Client: The target is a toxin from Phyllobacteriaceae: MAHRIRLRPRARADMLDIWKYVAAENERAAEKIIARINDVFLLLASEPEAGRRRSELSEGLRSFPAGSYVVFYEVREKTVDIVRVVSGYRDITGDLMNE

The starting antibody Fv, numbered sequentially along each chain, is: VH: QVQLVQSGAEVKKPGSSVKVSCKASGGTFSNYALGWVRQAPGQGLEWVGSVVPIEDFANYARKFQGRVTITADKSSNIAYMELTSLRFEDTAVYYCARDGYDYSDSDDEDEDDYEEVWGQGTTVTVSS VL: QSALTQPPSASGSPGQSVTISCTGTYNNPGFYEYVSWYQQHAGKVPKLMIFENDLRPSGVPDRFSGSKSGNTASLTVSGLQAEDEADYYCSSRDPLFPPDVFGGGTKLTVL

Co-folded model of the target and the binder:
């Protein structure tokens, strides 16, 4: 049975930040990037364990690439909780999960 | 119990502007998306635009682009929708609504915490 | 951005089930289009009946149910009662959101 995707508040804010940044230059490019990230959410809903374990950052955390972005998530009983969506060029530490 | 209370009815002339307010009481909207929806007499619901105050983000329906400005004053818990260059077809009831997704809440609370709240509506009549 | 099509009317007799469709989430290929359903009695403020495709807010009877498959969302009202006569609107979000897009509305008549 597929999991429900839940964006935690910070992840939803991340998605809005990505939109604002890209759409300022090119709205169509922003639509494409968001659609690609959403395709990853779809994959994770059906394949919740597809992402790499990231226990070094936080217990239970996983990551999966979405183009130049990385989706961080946790698997719950009935949901996949999207924790963050950040640039893959960003220096990723445990502090990121607490922003 | 969060409640949204809107400003009173307005009668305006074509070409003028209207600014409708929406005040939250019993809670805040600054951590939520606040949307504006209108309904012309005998017509359906139509999204006008919204604001996410914590993200300083506003978005507008294409139909209203260039004529609408939606703002929020987090310190006073009041949001505003201003519509300019009014036309007869802008006659409608205008609603504000706060969705139930709290941008500041990182907890894993379930669906029981989702609470969408609507204001009572503000009738704007554009008449010569 | 999506455009939503609803039938302009639907009807049923008391005790029956009625399903209202909402189709045309065309530019949202993703899982992430959440559909809401609103009930509006004449002269009243809209009331949220379903959010996130199939979840009910507190206080909404379980005879109201939602579903979504592909580009079509559905609201089913079972055990139809006279007070269910109202206008019903679907609404969806672009994956980014907060903007909502509304369907044209369906007038439900209880015969």
């Amino acid at each position: 049975m597929a999991h429900r995707i839940r964006l935690r508040p910070r992840a939803r804010a991340d998605m809005l930040d990505i939109w604002k940044y890209v759409a300022a230059e090119n709205e169509r490019a922003a639509e494409k990037i968001i659609a690609r990230i959403n395709d990853v959410f779809l994959l994770l809903a059906s394949e919740p364990e597809a992402g790499r374990r990231r226990s070094e950052l936080s217990e239970g955390l996983r990551s999966f690439p979405a183009g130049s972005y990385v989706v961080f998530y946790e698997v719950r009983e009935k949901t996949v909780d999207i924790v963050r969506v950040v640039s893959g060029y960003r220096d990723i530490t445990g502090d990121l999960m607490n922003e | 119990q969060v409640q949204l209370v809107q400003s009173g009815a307005e009668v305006k002339k074509p070409g003028s502007s209207v600014k409708v307010s929406c005040k939250a009481s019993g809670g805040t909207f600054s951590n939520y998306a606040l949307g504006w929806v209108r309904q012309a007499p005998g017509q359906g619901l139509e999204w006008v635009g919204s604001v996410v105050p914590i993200e300083d983000f506003a978005n507008y329906a294409r139909k209203f682009q260039g004529r609408v400005t939606i703002t929020a004053d987090k310190s006073s818990n009041i949001a505003y929708m201003e519509l300019t260059s009014l036309r007869f077809e802008d006659t409608a009831v205008y609603y504000c609504a706060r969705d139930g997704y709290d941008y500041s809440d990182s907890d894993d609370e379930d669906e029981d915490d989702y609470e969408e709240v609507w204001g009572q509506g503000t009738t704007v009549t554009v008449s010569s | 951005q999506s455009a939503l099509t609803q039938p302009p009317s639907a009807s049923g007799s008391p005790g029956q089930s009625v399903t209202i469709s909402c189709t045309g989430t065309y530019n949202n290929p993703g899982f992430y289009e959440y559909v809401s359903w609103y009930q509006q009695h004449a002269g009243k403020v809209p009331k949220l009946m379903i959010f996130e495709n199939d979840l009910r807010p507190s206080g909404v009877p379980d005879r109201f149910s939602g579903s979504k498959s592909g580009n079509t969302a559905s609201l089913t009202v079972s055990g139809l009662q006279a007070e269910d006569e109202a206008d019903y609107y679907c609404s969806s979000r672009d994956p980014l959101f907060p903007p909502d897009v509304f369907g044209g509305g369906t007038k439900l008549t209880v015969l």

Consultant: Every structure and outcome here is a computed prediction, with nothing measured in a lab.

Client: With light Leu55Glu and Pro95Ser, would the binder hold the target more firmly?

Consultant: No, less firmly, by prediction. Leu55 in CDR-L2 rests against target Arg4, and Pro95 in CDR-L3 grazes target Asn38. The mutant has no reliable pose, so I cannot trace new contacts or blame either substitution.

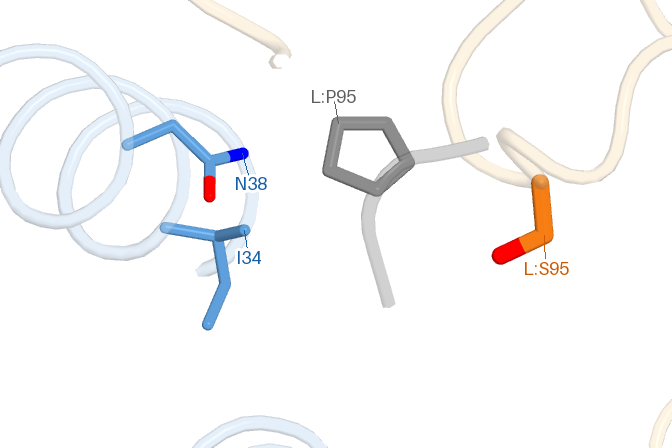
Light Pro95Ser, laid onto the earlier pose near target Ile34 and Asn38, with the old side chain gray, the new one orange and target residues blue. In every panel, a dashed line is a polar contact in that particular model; the description keeps to bonds found in a majority of the models.

Client: Heavy Asp110Gly with light Leu96Val would impair recognition. True?

Consultant: Not true; predicted recognition stays steady. Heavy position 110 makes no lasting contact either way. Light Leu96 lies against target Met15, Trp19 and Ile34, while the shorter valine keeps only Met15, apparently at little cost. The starting design remains the running best.

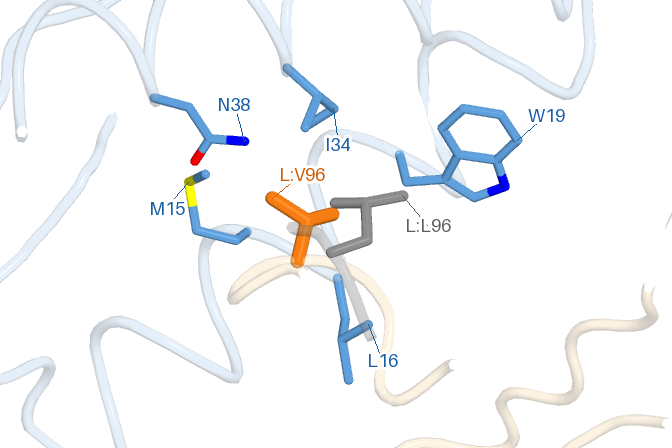
Light Leu96Val with target Met15, Leu16, Trp19, Ile34 and Asn38.

Client: Is light Glu52Arg with Arg93Tyr beneficial, detrimental or neutral?

Consultant: Detrimental, in the prediction. Glu52 in CDR-L2 forms salt bridges with target Arg4 and Arg6, plus a backbone hydrogen bond to Arg4. Light Arg93 sits near the like-charged target Arg12, but any relief from replacing it is hidden, since no dependable pose emerges.

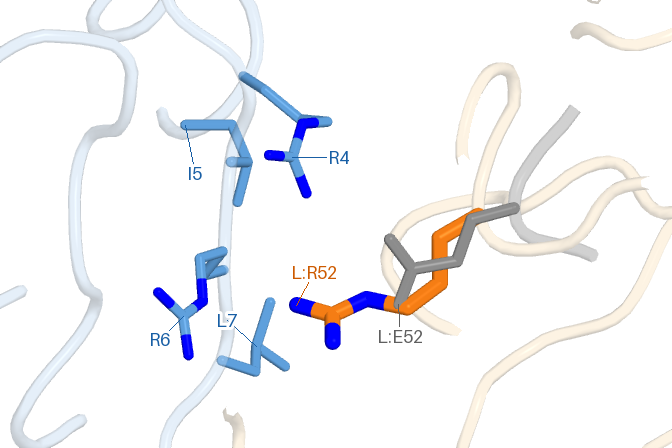
Light Glu52Arg with target Arg4, Ile5, Arg6 and Leu7.

Client: Does light Glu52Arg alone help or hurt?

Consultant: It hurts predicted binding, again leaving no trustworthy pose. This substitution is therefore enough to do damage, probably because it replaces attraction to two target arginines with repulsion.

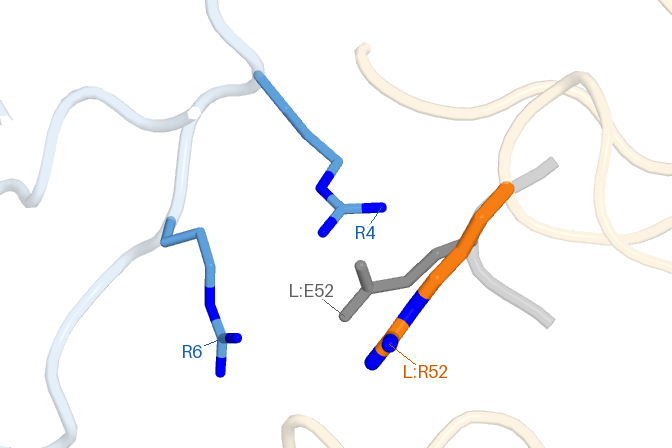
Light Glu52Arg with target Arg4 and Arg6.

Client: Would heavy Glu55Phe with Tyr101Trp give a firmer hold?

Consultant: No, the modelled hold is about the same. Glu55 in CDR-H2 touches target Leu16, makes a backbone hydrogen bond to Lys20 and sits near the like-charged Asp17; phenylalanine simply leans on Ala13 and Leu16. In CDR-H3, Tyr101 presses against target Arg12, whereas tryptophan only brushes Arg6 and Arg12. The binder shifts, gaining a salt bridge from heavy Arg62 to target Glu31, and gains and losses seem to cancel. Neither substitution is kept.

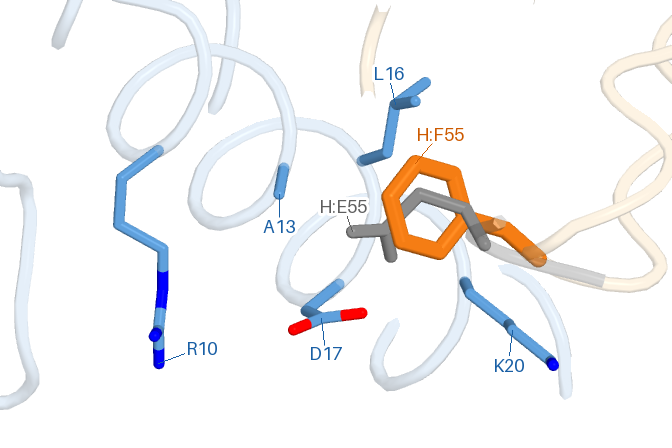
Heavy Glu55Phe with target Arg10, Ala13, Leu16, Asp17 and Lys20.

Client: Light Pro29Leu with Leu55Ser would impair recognition. True?

Consultant: True, as predicted, and the mutant cannot be placed with confidence. Pro29 in CDR-L1 has no stable contact to lose, while Leu55 lies against target Arg4. Both mutants that make light 55 polar fare worse, suggesting its packing matters, though each carries another substitution.

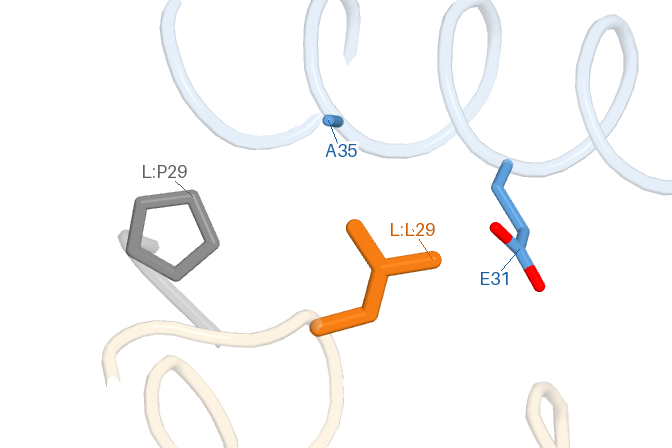
Light Pro29Leu, laid onto the earlier pose near target Glu31 and Ala35.

Client: Which label fits light Pro29Gly with Pro95Leu: beneficial, detrimental or neutral?

Consultant: Beneficial, by prediction, and this becomes the running best. Light 29 still makes no lasting contact. Where Pro95 grazed target Asn38, leucine nestles against Ile5, Leu7 and Phe41. Covering that hydrophobic patch is a plausible reason, although the pose also shifts and heavy Glu55 gains a salt bridge with target Arg12.

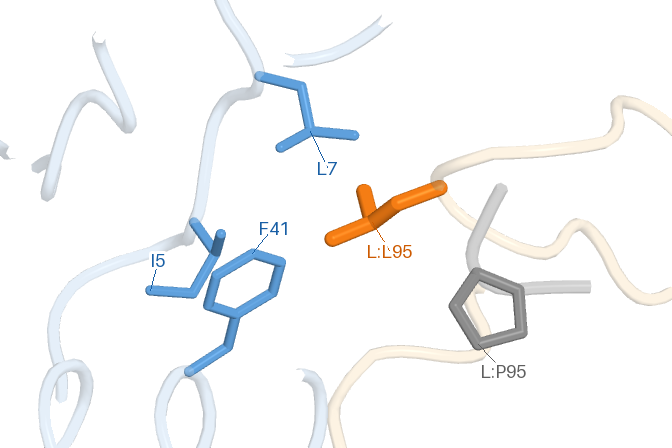
Light Pro95Leu with target Ile5, Leu7 and Phe41, the old binder laid onto the new pose.

Client: Does light Tyr32Glu with Tyr34Asn help or hurt?

Consultant: It hurts in the model. In CDR-L1, Tyr32 covers target Ile5, Asn38 and Leu42, and Tyr34 hydrogen-bonds to the Ile5 backbone. The binder moves, glutamate only skims Asn38, and asparagine makes no steady contact. A charge probably suits this largely nonpolar surface poorly, and asparagine may be too short.

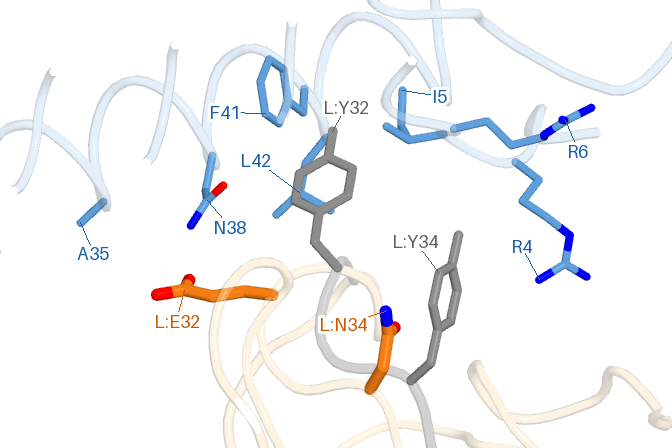
Light Tyr32Glu and Tyr34Asn with target Arg4, Ile5, Arg6, Ala35, Asn38, Phe41 and Leu42.

Client: Would heavy Glu109Asp with light Leu96Val tighten the hold?

Consultant: Yes, the predicted hold is firmer, and both join the running best. Heavy Glu109 brushes target Arg76, while aspartate sits near the like-charged Asp81. Light Val96 keeps leucine's contacts with target Met15 and Leu16 but drops a backbone hydrogen bond to Arg12. These changes do not explain the gain. A shift in pose may contribute, bringing heavy Val52 onto target Leu16 and heavy Glu55 onto Ala13.

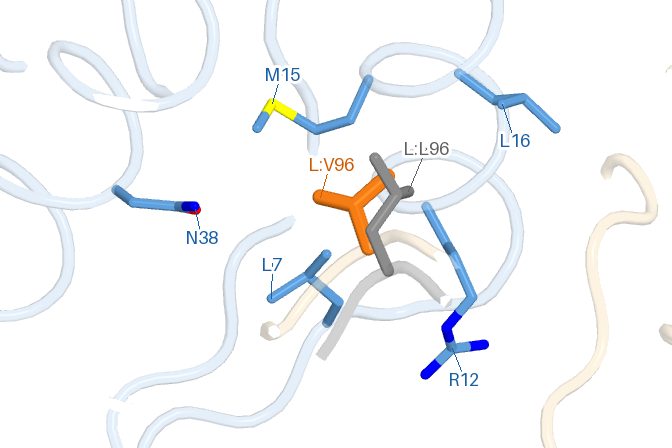
Light Leu96Val with target Leu7, Arg12, Met15, Leu16 and Asn38.

Client: Light Phe31Gly would impair recognition. True?

Consultant: Not true; predicted recognition improves, and the running best takes the glycine. Phe31 originally touched target Leu42 but by now has no steady partner. Glycine lightly meets target Asn38, Asp39 and Leu42, while light Tyr32 gains a hydrogen bond to the Ile5 backbone and contact with Ala45. Removing an idle ring probably lets the loop settle closer.

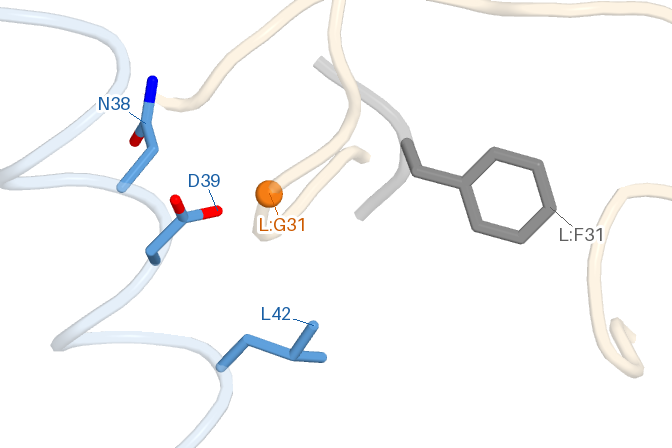
Light Phe31Gly with target Asn38, Asp39 and Leu42, the old binder laid onto the new pose.

Client: Is heavy Asp109Ser with light Gly31Phe, Asp54Glu and Val96Ile beneficial, detrimental or neutral?

Consultant: Strongly detrimental, by prediction. Heavy Asp109 now bridges to target Arg8 and Arg76, whereas serine offers only a hydrogen bond to Arg6. Light 54 loses its salt bridge to target Arg4, and the restored Phe31 finds no stable contact. Light Ile96 keeps target Met15 and Leu16 and adds a backbone hydrogen bond to Arg12. The pose shifts, and heavy Asp102 and Ser104 lose their hold on target Pro9, Arg10 and Arg12. The lost charge pairs are likely contributors, but no substitution is isolated.

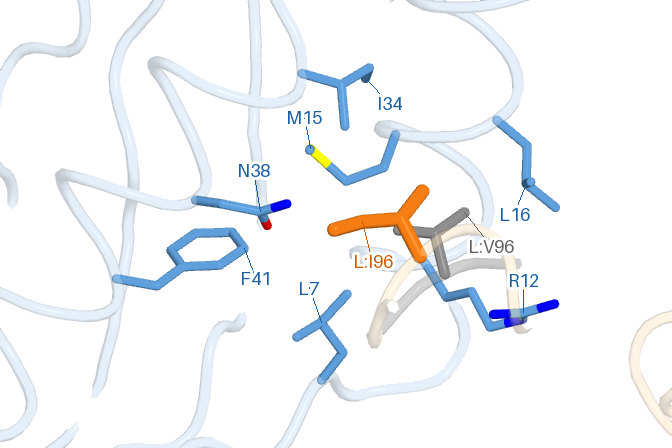
Light Val96Ile with target Leu7, Arg12, Met15, Leu16, Ile34, Asn38 and Phe41.

Client: Does light Glu52Asp with Phe97Ile help or hurt?

Consultant: It hurts predicted binding badly. Asp52 preserves the backbone hydrogen bond to target Arg4 and the salt bridge to Arg6. Phe97 spans target Leu16 and Trp19, but isoleucine reaches only Trp19. As the binder shifts, heavy Val52 also leaves Leu16, and heavy Glu55 loses a salt bridge to target Lys20. I suspect the missing ring, though the pair leaves that unproven.

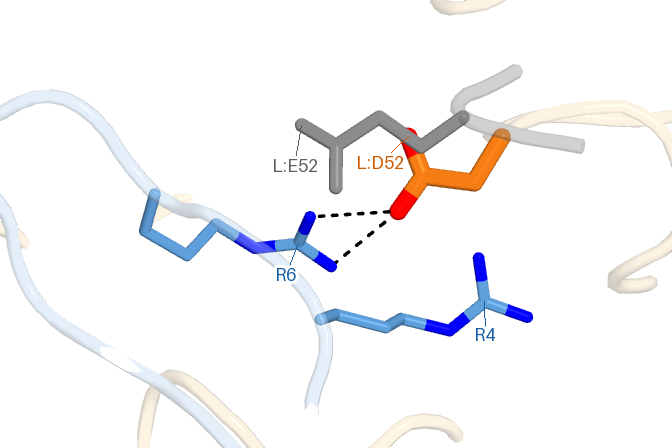
Light Glu52Asp with target Arg4 and Arg6.

Client: With heavy Phe57Arg and Tyr101Leu, would the binder hold more firmly?

Consultant: No, it is expected to hold less firmly. Phe57 covers target Leu16, Trp19 and Lys20; arginine gives these up and lands near the like-charged Arg12. Heavy 101 trades target Arg12 for Arg6. In the altered pose, heavy Val52 and Glu55 also leave Leu16. Uncovering that hydrophobic helix face probably outweighs a new salt bridge from heavy Asp105 to target Arg8.

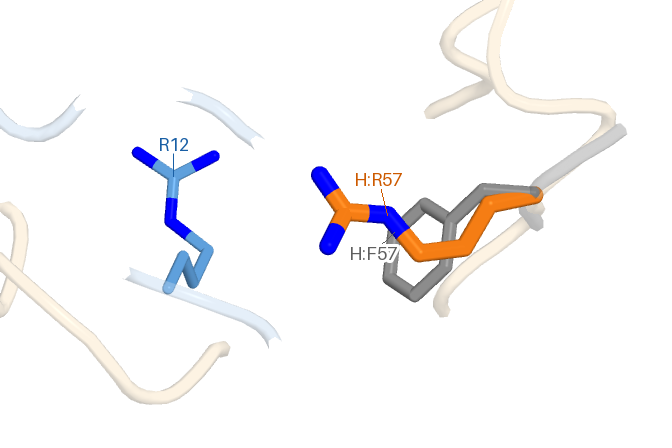
Heavy Phe57Arg with target Arg12, the old binder laid onto the new pose.

Client: Heavy Glu55Arg and Asp99Gly with light Gly30Lys and Pro99Thr would impair recognition. True?

Consultant: Not true; modelled recognition improves, and all four enter the running best. Heavy Arg55 keeps contact with target Ala13 and Leu16 and the backbone hydrogen bond to Lys20. It gives up the Lys20 salt bridge but ends the like-charge pairing with Asp17. Light 30 goes from grazing target Asp39 to a backbone hydrogen bond with Asn38. Neither position 99 makes steady contact. The changes at heavy 55 and light 30 may offset contacts lost by light Tyr32 and Leu95, but credit cannot be divided.

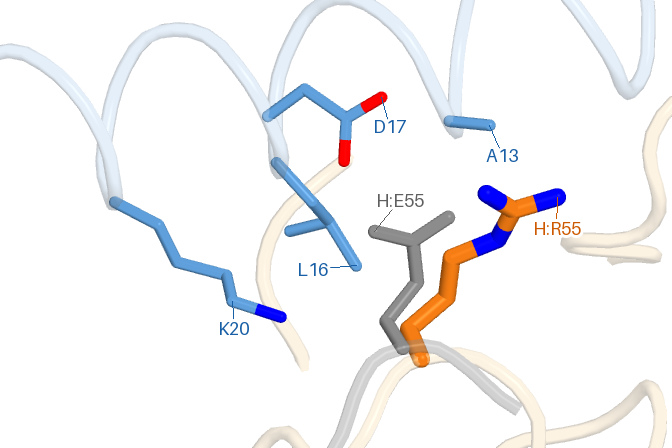
Heavy Glu55Arg with target Ala13, Leu16, Asp17 and Lys20.

Client: Is heavy Asp107Tyr with light Arg93Gln beneficial, detrimental or neutral?

Consultant: Beneficial, in the prediction, and both are kept. Heavy Asp107 only skims target Arg8, Met97 and Asn98. Tyrosine settles against target Arg10, Val83, Arg84 and Met97, hydrogen-bonding to Arg84 and the backbones of Leu96 and Glu99. Light 93 has no steady contact either way. A ring with a polar tip seems suited to this mixed surface and likely drives the gain, even though heavy Glu111 loses target Arg6 and light Tyr34 loses its bond to target Ile5.

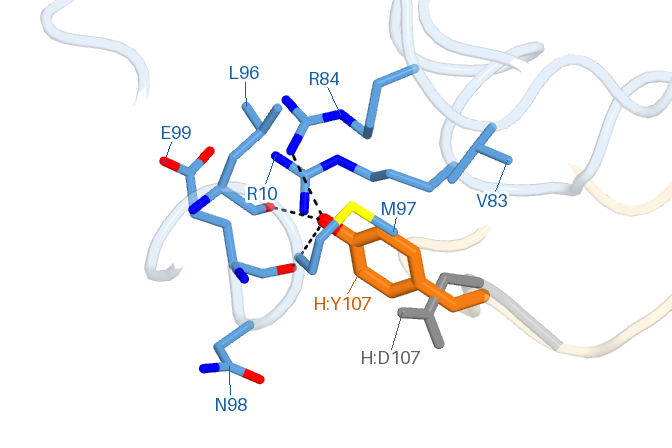
Heavy Asp107Tyr with target Arg10, Val83, Arg84, Leu96, Met97, Asn98 and Glu99.

Client: Which design is best overall?

Consultant: That last mutant, with a confidently modelled interface and predicted binding far better than the start: VH: QVQLVQSGAEVKKPGSSVKVSCKASGGTFSNYALGWVRQAPGQGLEWVGSVVPIRDFANYARKFQGRVTITADKSSNIAYMELTSLRFEDTAVYYCARGGYDYSDSYDDDEDDYEEVWGQGTTVTVSS VL: QSALTQPPSASGSPGQSVTISCTGTYNNGKGYEYVSWYQQHAGKVPKLMIFENDLRPSGVPDRFSGSKSGNTASLTVSGLQAEDEADYYCSSQDLVFPTDVFGGGTKLTVL

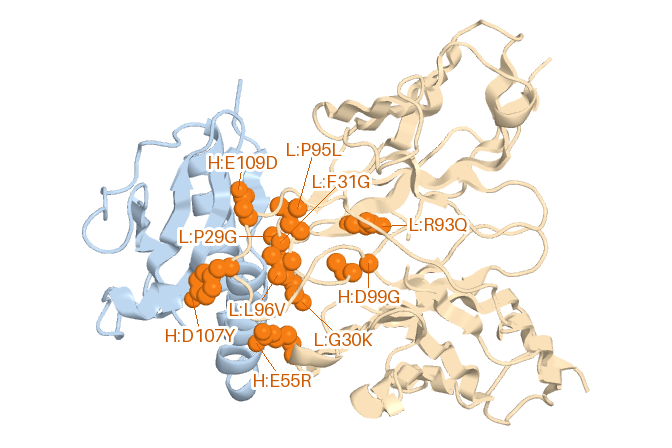
The final complex, with the target pale blue, the binder pale orange and side chains that differ from the start as orange spheres.

Client: What does this target want from a binder?

Consultant: The predictions favor hydrophobic cover for target Met15, Leu16 and Trp19, shared among heavy Val52 and Phe57 and light Val96 and Phe97. They also favor light Leu95 and Tyr32 on the patch formed by target Ile5, Leu7, Phe41 and Leu42, heavy Tyr107 beside target Arg84, and a tiny residue at light 31.

The target's arginines suit acidic partners: light Glu52 and Asp54 at Arg4 and Arg6, heavy Asp105 at Arg10, and heavy Asp109 at Arg76. Target Asp17 pairs with heavy Arg55 in the final model.

The predictions argue most directly against a positive charge at light 52 and a bulky ring at light 31. From combined substitutions, they also suggest keeping light Leu55 and avoiding replacement of the aromatic rings at heavy 57 or light 32 and 97.